# Nanobody design against a DUF4402 domain-containing protein

The target is a DUF4402 domain-containing protein from Flavobacteriaceae.

Target sequence: MKKFTFILFALIAGTTFAQDEAKATATANAAADIVSPIGISAQQDLNFGKVANNTAGTVVVATDGTISASTLSQIGSTSPAAASFNATAANGFNYTIALPSSVTLSNGTEKITVDNFNHDAGASSQGTGSTQTIGVGATLNVAAEQATGNYKGKFDVTVTYE

Starting nanobody, numbered sequentially along the chain: QVQLQESGGGLVQPGGSLRLSCTASESIDSLIQMGWYRQISGKERELVARIKIKTDITDYSDSVKGRFTITRDNTKNTVYLQMNSLKRGDTAVYYCNAQKQEGSDYSDIWGQGTQVTVSS

Predicted complex (target, then binder):
Amino acid sequence: MKKFTFILFALIAGTTFAQDEAKATATANAAADIVSPIGISAQQDLNFGKVANNTAGTVVVATDGTISASTLSQIGSTSPAAASFNATAANGFNYTIALPSSVTLSNGTEKITVDNFNHDAGASSQGTGSTQTIGVGATLNVAAEQATGNYKGKFDVTVTYE
Amino acid sequence: QVQLQESGGGLVQPGGSLRLSCTASESIDSLIQMGWYRQISGKERELVARIKIKTDITDYSDSVKGRFTITRDNTKNTVYLQMNSLKRGDTAVYYCNAQKQEGSDYSDIWGQGTQVTVSS
């Protein structure tokens, strides 16, 4: 019985299973993504050049600035141009590009419609950490006997992280 | 339907070079852009390099800028990725991508991928 009692003291002294119930610990992960702000700035304005009003038609400026799809011819020495934008987004992060469906240009009182906006960045884009150029084209719709003058307007290009 | 075929992947030592090729089954002249994405194991596909077909404007990920060069040969309907000064972190499956527009719709076309392994 003394040896058994001594062994019982050693077992009681080794009460590690009781210490296992004195404390419990669990682990969880935490994460965050800190990214550069998405940015965009205009670099070149959309310009449809100069056309006559004697016939209804279109000026189509492609994203590369070509006008071969137009039904109206340019008058004189003109330089139609696609719009160009510089976007910046964090390397490896996807973003989307939104264009208006249409906008209106005005010469003061008279209006003309620009529609069929398109860009050359595809269905989605991904940031590189550096500047990415976005070309933007559209269609100018000229009515027969459209009032003469200098038509001006604005349009927005919006970039958004996915 | 345009199809893309990659080639040129393989095993290379750090500091080495490889050239990837991507050949389209049809003329690339009507495409908006072509390029290369990569998928590092355990990560999402990331843009490596791309070129706009009509303007030759290029984009490079900062992770490869100065080491990789994208070029094209329209007569072969092919884009190339010259990869120099390869690092272990460049190990990935490399996918060719082409983007086209039909009216107001945009679409992506993907190749099958080619493995690049940088190991000593």

Every structure and binding outcome here is a prediction, and nothing has been measured.

1. Engineered into the starting nanobody, K to R at position 52 is predicted to loosen binding to the target greatly. In CDR2, K52 lies against target D120, forms a salt bridge with it and donates a hydrogen bond to the backbone of target T133. With arginine, the nanobody cannot be placed reliably on the target, so there are no new contacts to read. The positive charge is kept, which suggests that the site depends on the size or bonding geometry of the lysine tip. The starting nanobody remains the current lead.

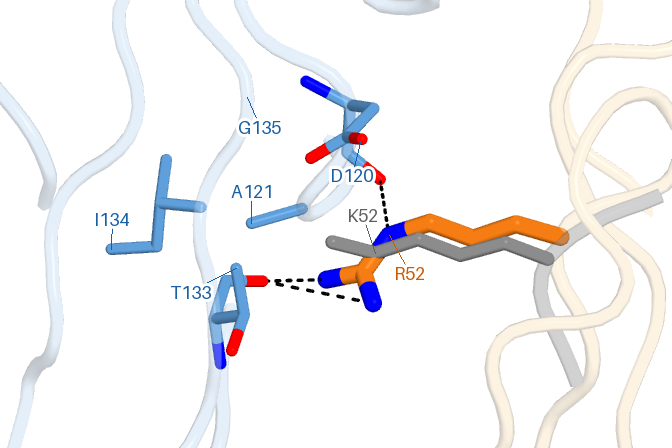
K to R at binder position 52, with the old side chain in gray, the new one in orange and target residues, including D120 and T133, in blue. These views use one predicted model apiece and draw its polar contacts as dashes; some don't hold up in repeat predictions, and the text doesn't count them.

2. Per the model, D to E at position 108 probably enhances recognition of the target. D108, in CDR3, has no consistent partner on the target, whereas E108 forms a hydrogen bond with target S124. Binder Q99 also gains a hydrogen bond to the backbone of target A123. The extra methylene plausibly lets the same acidic group reach a loop that aspartate falls short of. This candidate becomes the current lead, and E108 is carried forward.

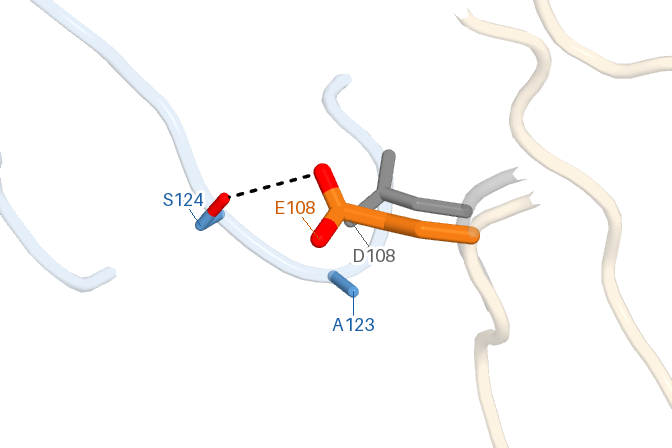
D to E at binder position 108, beside target A123 and S124.

3. For the candidate with D to Y at position 59, predicted binding deteriorates sharply. D59, in CDR2, rests against target Q132, and the tyrosine candidate yields no trustworthy bound arrangement. A large aromatic ring may not fit where the short acidic side chain sits, though the loss of charge could matter as well. The current lead keeps D59.

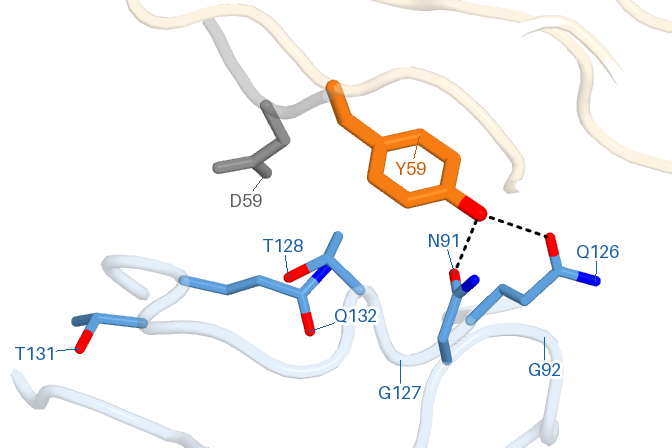
D to Y at binder position 59, with target residues including N91, Q126, T128 and Q132.

4. Binding is next assessed for Y to T at position 106; this candidate is expected to bind far less strongly than the current lead. Y106, in CDR3, lies across target H119, G122 and A123 and forms a hydrogen bond with the H119 backbone. Threonine makes no lasting contact with the target. Nearby bonds to the target backbone rearrange: binder R50 takes over from binder Q33 at A121, and binder Q99 moves from A123 to G122. A short, branched side chain seems unable to cover this loop as the ring does, and the replacement is dropped.

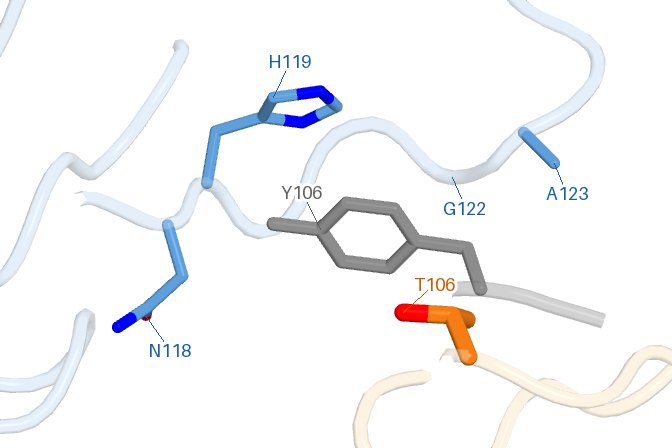
Y to T at binder position 106, with target N118, H119, G122 and A123.

5. Here Y to F at position 106 is examined, and modelled binding is essentially unaffected. Phenylalanine keeps the ring against target H119, G122 and A123 but has no hydroxyl to bond with the H119 backbone. Binder R50 gains a hydrogen bond to the backbone of target A121. In this background the ring appears to supply most of what tyrosine contributes. With no clear gain, the current lead keeps Y106.

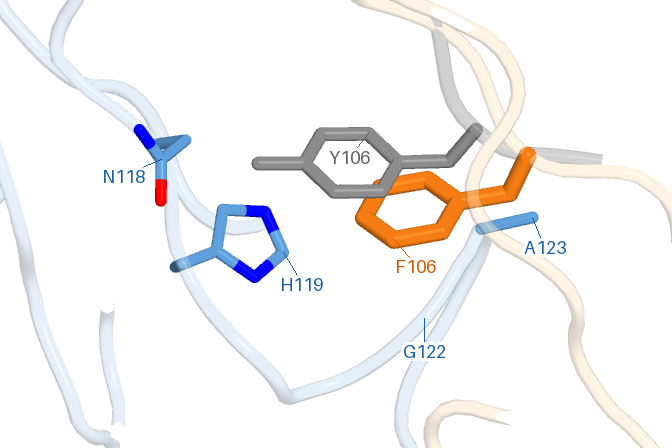
Y to F at binder position 106, next to target N118, H119, G122 and A123.

6. Built into the current lead, I to L at position 32 is predicted to tighten binding. This CDR1 residue sits against target D120 both before and after the replacement, so the contacts do not explain the gain. Leucine branches one carbon farther from the backbone than isoleucine and may simply settle more comfortably into the same space. This candidate becomes the current lead, carrying L32 and E108.

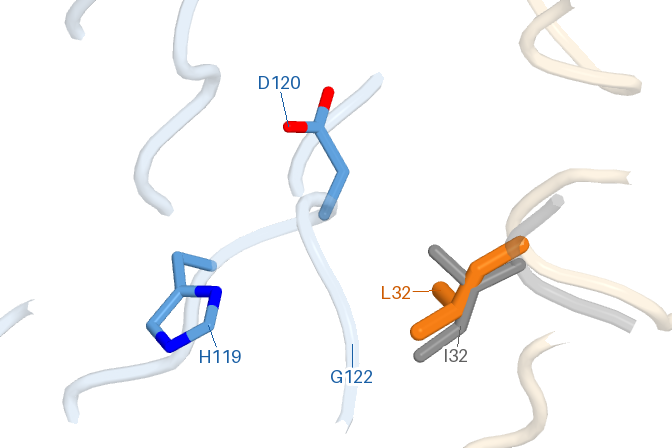
I to L at binder position 32, with target H119, D120 and G122.

7. According to the model, Q to L at position 33 probably leaves recognition of the target intact. Q33, in CDR1, forms a hydrogen bond with the backbone of target A121, and leucine trades this for nonpolar contact with the same residue. Binder R50 picks up a bond to that backbone, binder Q101 bonds to target N118, and binder D62 settles against target T128. The bond from binder E108 to target S124 is lost. The gains and losses seem to cancel, and Q33 stays.

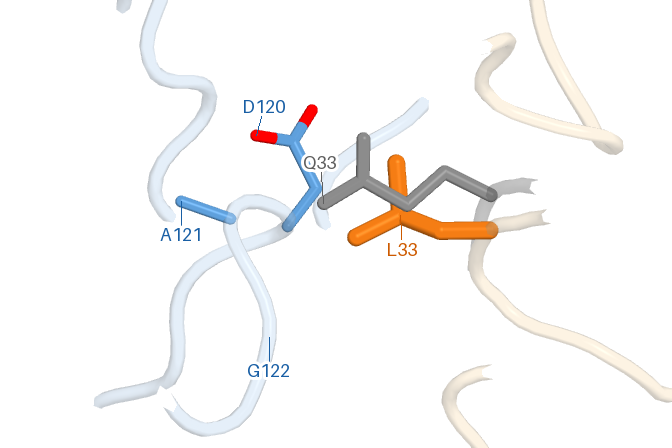
Q to L at binder position 33, with target D120, A121 and G122.

8. With D to V at position 59, computed binding to the target deteriorates severely. Aspartate touches target Q132, while the valine candidate has no dependable placement on the target. Valine is much smaller than tyrosine, so bulk alone is unlikely to account for both results at this position. Both replacements remove the carboxylate, which suggests that its charge or polarity suits this polar patch. D59 is retained.

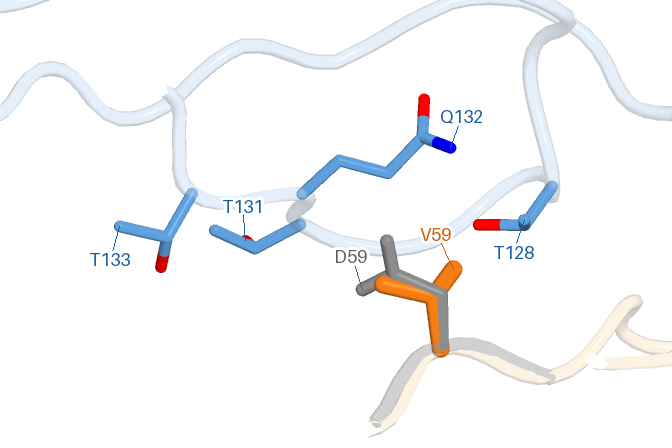
D to V at binder position 59, with the variant laid onto the earlier design's pose near target T128, T131, Q132 and T133.

9. The next candidate carries E to D at position 102 and is predicted to bind about as strongly as the current lead. Neither side chain at this CDR3 position holds a stable contact with the target. Shortening an acidic residue that has no partner would be expected to matter little, in contrast to position 108, where the longer one reaches the target. The current lead keeps E102.

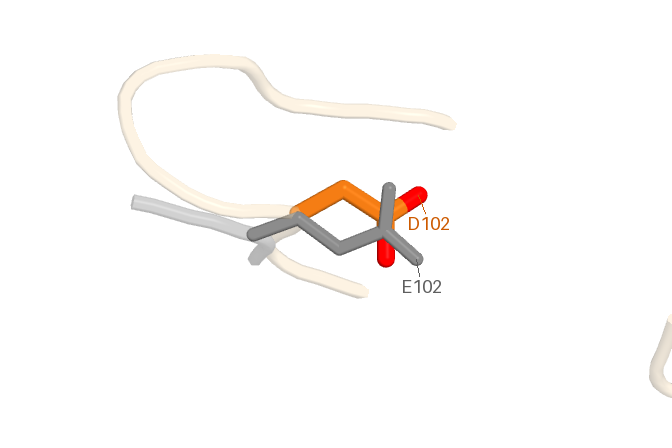
E to D at binder position 102, with no target residue close enough to be drawn.

10. D to S at position 29 is examined here, and predicted binding is about the same. This CDR1 position does not engage the target consistently as either aspartate or serine. The replacement removes a negative charge, so that charge seems to contribute little to recognition. It is not carried forward.

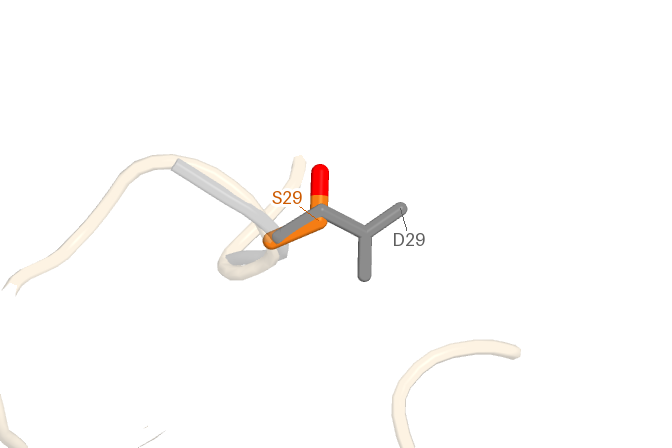
D to S at binder position 29, with no target residue near enough to appear.

11. Introduced into the current lead, which now carries L32, Y to F at position 106 is predicted to loosen binding. The ring again covers target H119, G122 and A123, and the hydrogen bond to the H119 backbone is again lost. Unlike in candidate 5, binder R50 gains no bond to target A121, which may be why the loss shows this time. A replacement that looks neutral in one background can carry a cost in a very similar one. Y106 stays.

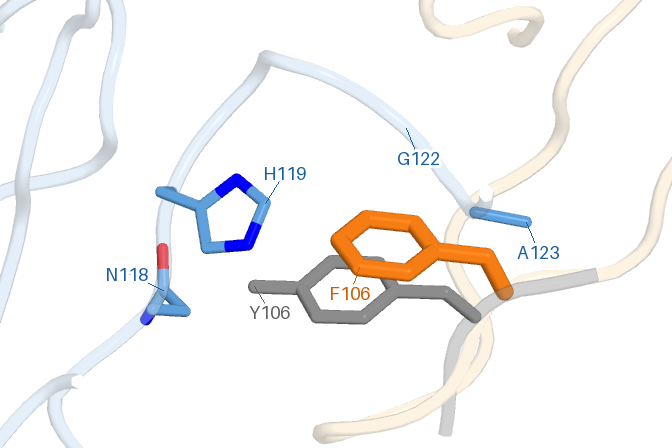
Y to F at binder position 106 in the L32 background, with target N118, H119, G122 and A123.

12. Per the model, L to R at position 32 probably impairs recognition of the target badly. Leucine rests against target D120. Arginine forms no salt bridge with that acid and instead donates a hydrogen bond to the backbone of target H119. Binder D62 gains contact with target T128, but binder Q33 loses its bond to the target A121 backbone, and binder T55 and Q99 come away from target D64 and G122, respectively. The long, charged side chain appears to unsettle its neighbors where a compact nonpolar one fits. L32 is kept.

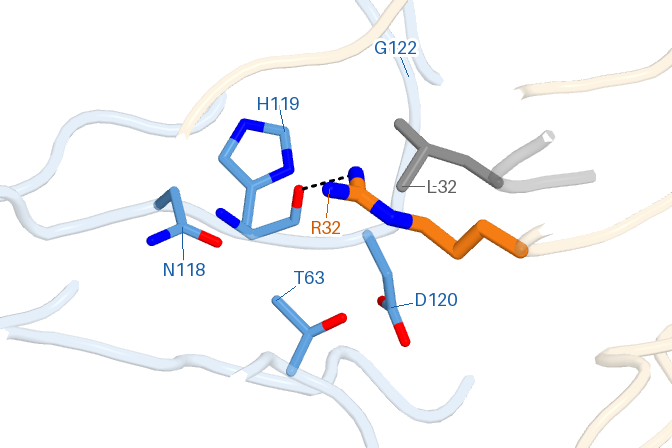
L to R at binder position 32, with target residues including H119, D120 and G122.

13. For Y to V at position 106, binding is expected to deteriorate greatly. Valine gives up the tyrosine's contacts with target H119, G122 and A123, touches target N118 instead, and the nanobody shifts on the target. Binder L32 now meets target D64, and binder R50 both touches target A121 and bonds to its backbone. Binder Q33 loses its own bond there, while binder K52 and T55 lose their packing against target D120 and D64, respectively. The ring may therefore help to set the orientation of the whole nanobody. The current lead is unchanged.

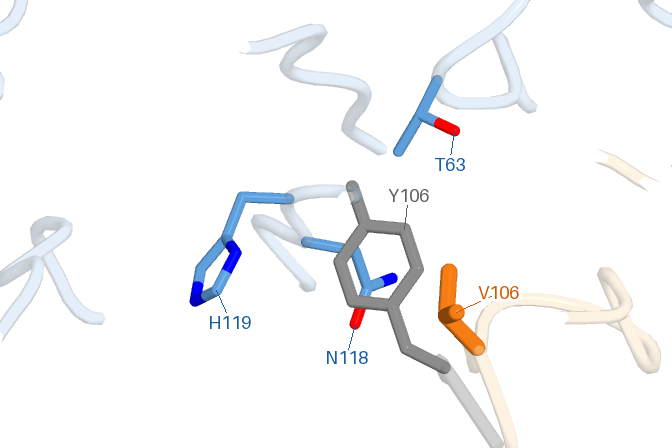
Y to V at binder position 106, with the old binder laid onto the new pose near target T63, N118 and H119.

14. Binding is assessed for K to R at position 54; this candidate is modelled to bind far less strongly than the current lead. K54, in CDR2, lies against target D64. Arginine keeps that contact and adds a salt bridge to the same residue, and binder R50 gains a hydrogen bond to the backbone of target A121. These contacts do not explain the large loss, and they show that an added salt bridge is no guarantee of a better prediction. K54 remains.

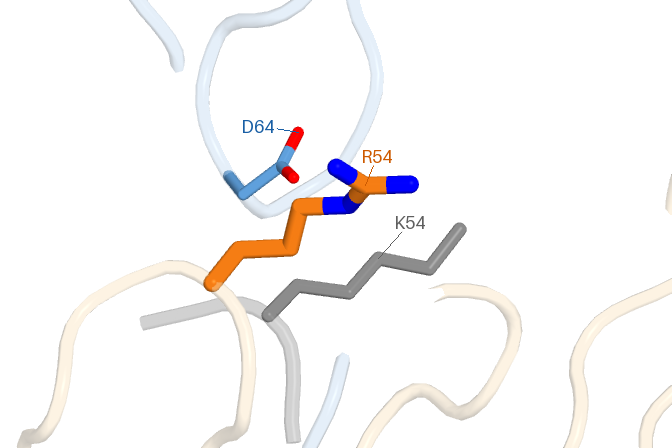
K to R at binder position 54, beside target D64.

15. Here the replacement is I to L at position 57, and computed binding is largely unaffected. Both isomers at this CDR2 position lean on T133, in a strand of the target. The contact seems to accept either branching pattern, although the same exchange makes a difference at binder position 32. The current lead keeps I57.

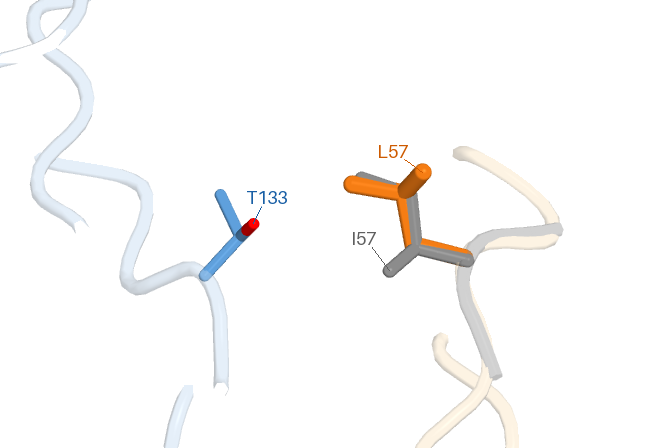
I to L at binder position 57, beside target T133.

16. Engineered into the current lead, Y to L at position 106 is predicted to loosen binding sharply. Leucine still touches target G122 and A123 but loses both the packing and the backbone hydrogen bond at target H119. The bond between binder E108 and target S124 also disappears. Hydrophobic bulk alone appears insufficient, perhaps because it takes a flat ring to span this stretch of loop. The replacement is dropped.

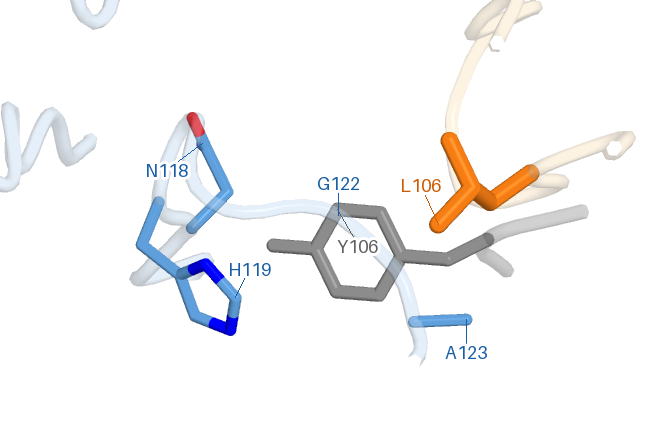
Y to L at binder position 106, with target N118, H119, G122 and A123.

17. In the model, Y to S at position 106 probably impairs recognition of the target severely. Serine forms a hydrogen bond with the backbone of target A123, but the tyrosine's bond to target H119 and all of its packing along the loop are gone. Binder R50 gains a bond to the backbone of target A121. A hydroxyl without the ring seems a poor substitute, even when it finds a partner. The current lead keeps Y106.

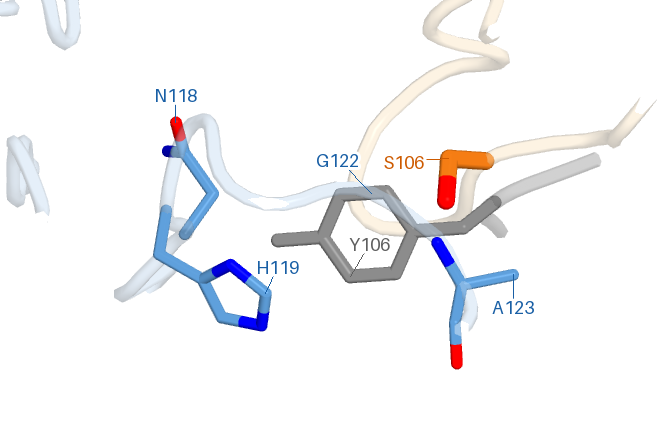
Y to S at binder position 106, near target N118, H119, G122 and A123.

The best design overall is candidate 6, which combines D to E at position 108 with I to L at position 32. It is predicted to bind far better than the starting nanobody, and its interface is modelled with confidence.

Final nanobody: QVQLQESGGGLVQPGGSLRLSCTASESIDSLLQMGWYRQISGKERELVARIKIKTDITDYSDSVKGRFTITRDNTKNTVYLQMNSLKRGDTAVYYCNAQKQEGSDYSEIWGQGTQVTVSS

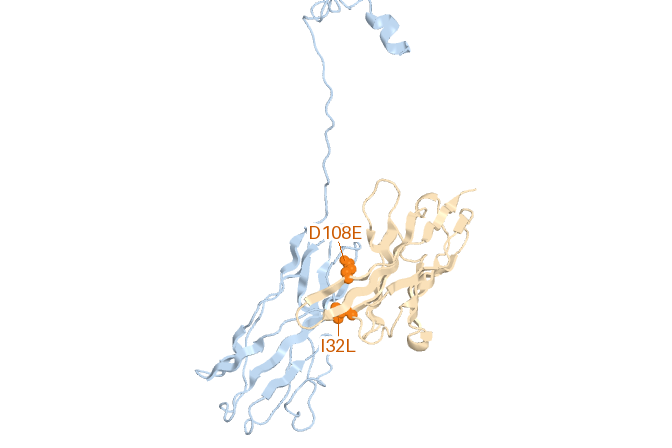
The whole final complex, with the target in pale blue, the binder in pale orange and the changed side chains, L32 and E108, as orange spheres.

The predictions favor a binder that covers the target loop from N118 to S124 and forms hydrogen bonds with its backbone. Binder position 106 needs an aromatic ring across target H119, G122 and A123, preferably tyrosine, since phenylalanine at best matches it. At target D120, the favored partners are lysine at binder position 52 and leucine at 32. Glutamate at binder position 108 reaches target S124, supported by binder Q99 along the same loop. Beyond the loop, the predictions favor aspartate at binder position 59 against target Q132 and lysine at 54 against target D64. Binder framework residues R45, L47, S61 and D62 add hydrogen bonds to target Q126, N91, T128 and S130, though no candidate tests their importance.

On the binder, there is predicted tolerance for leucine at 33 or 57, serine at 29 and aspartate at 102. The replacements to avoid are threonine, valine, leucine or serine at 106, tyrosine or valine at 59, and arginine at 32, 52 or 54, even though each of those last three positions faces an aspartate on the target.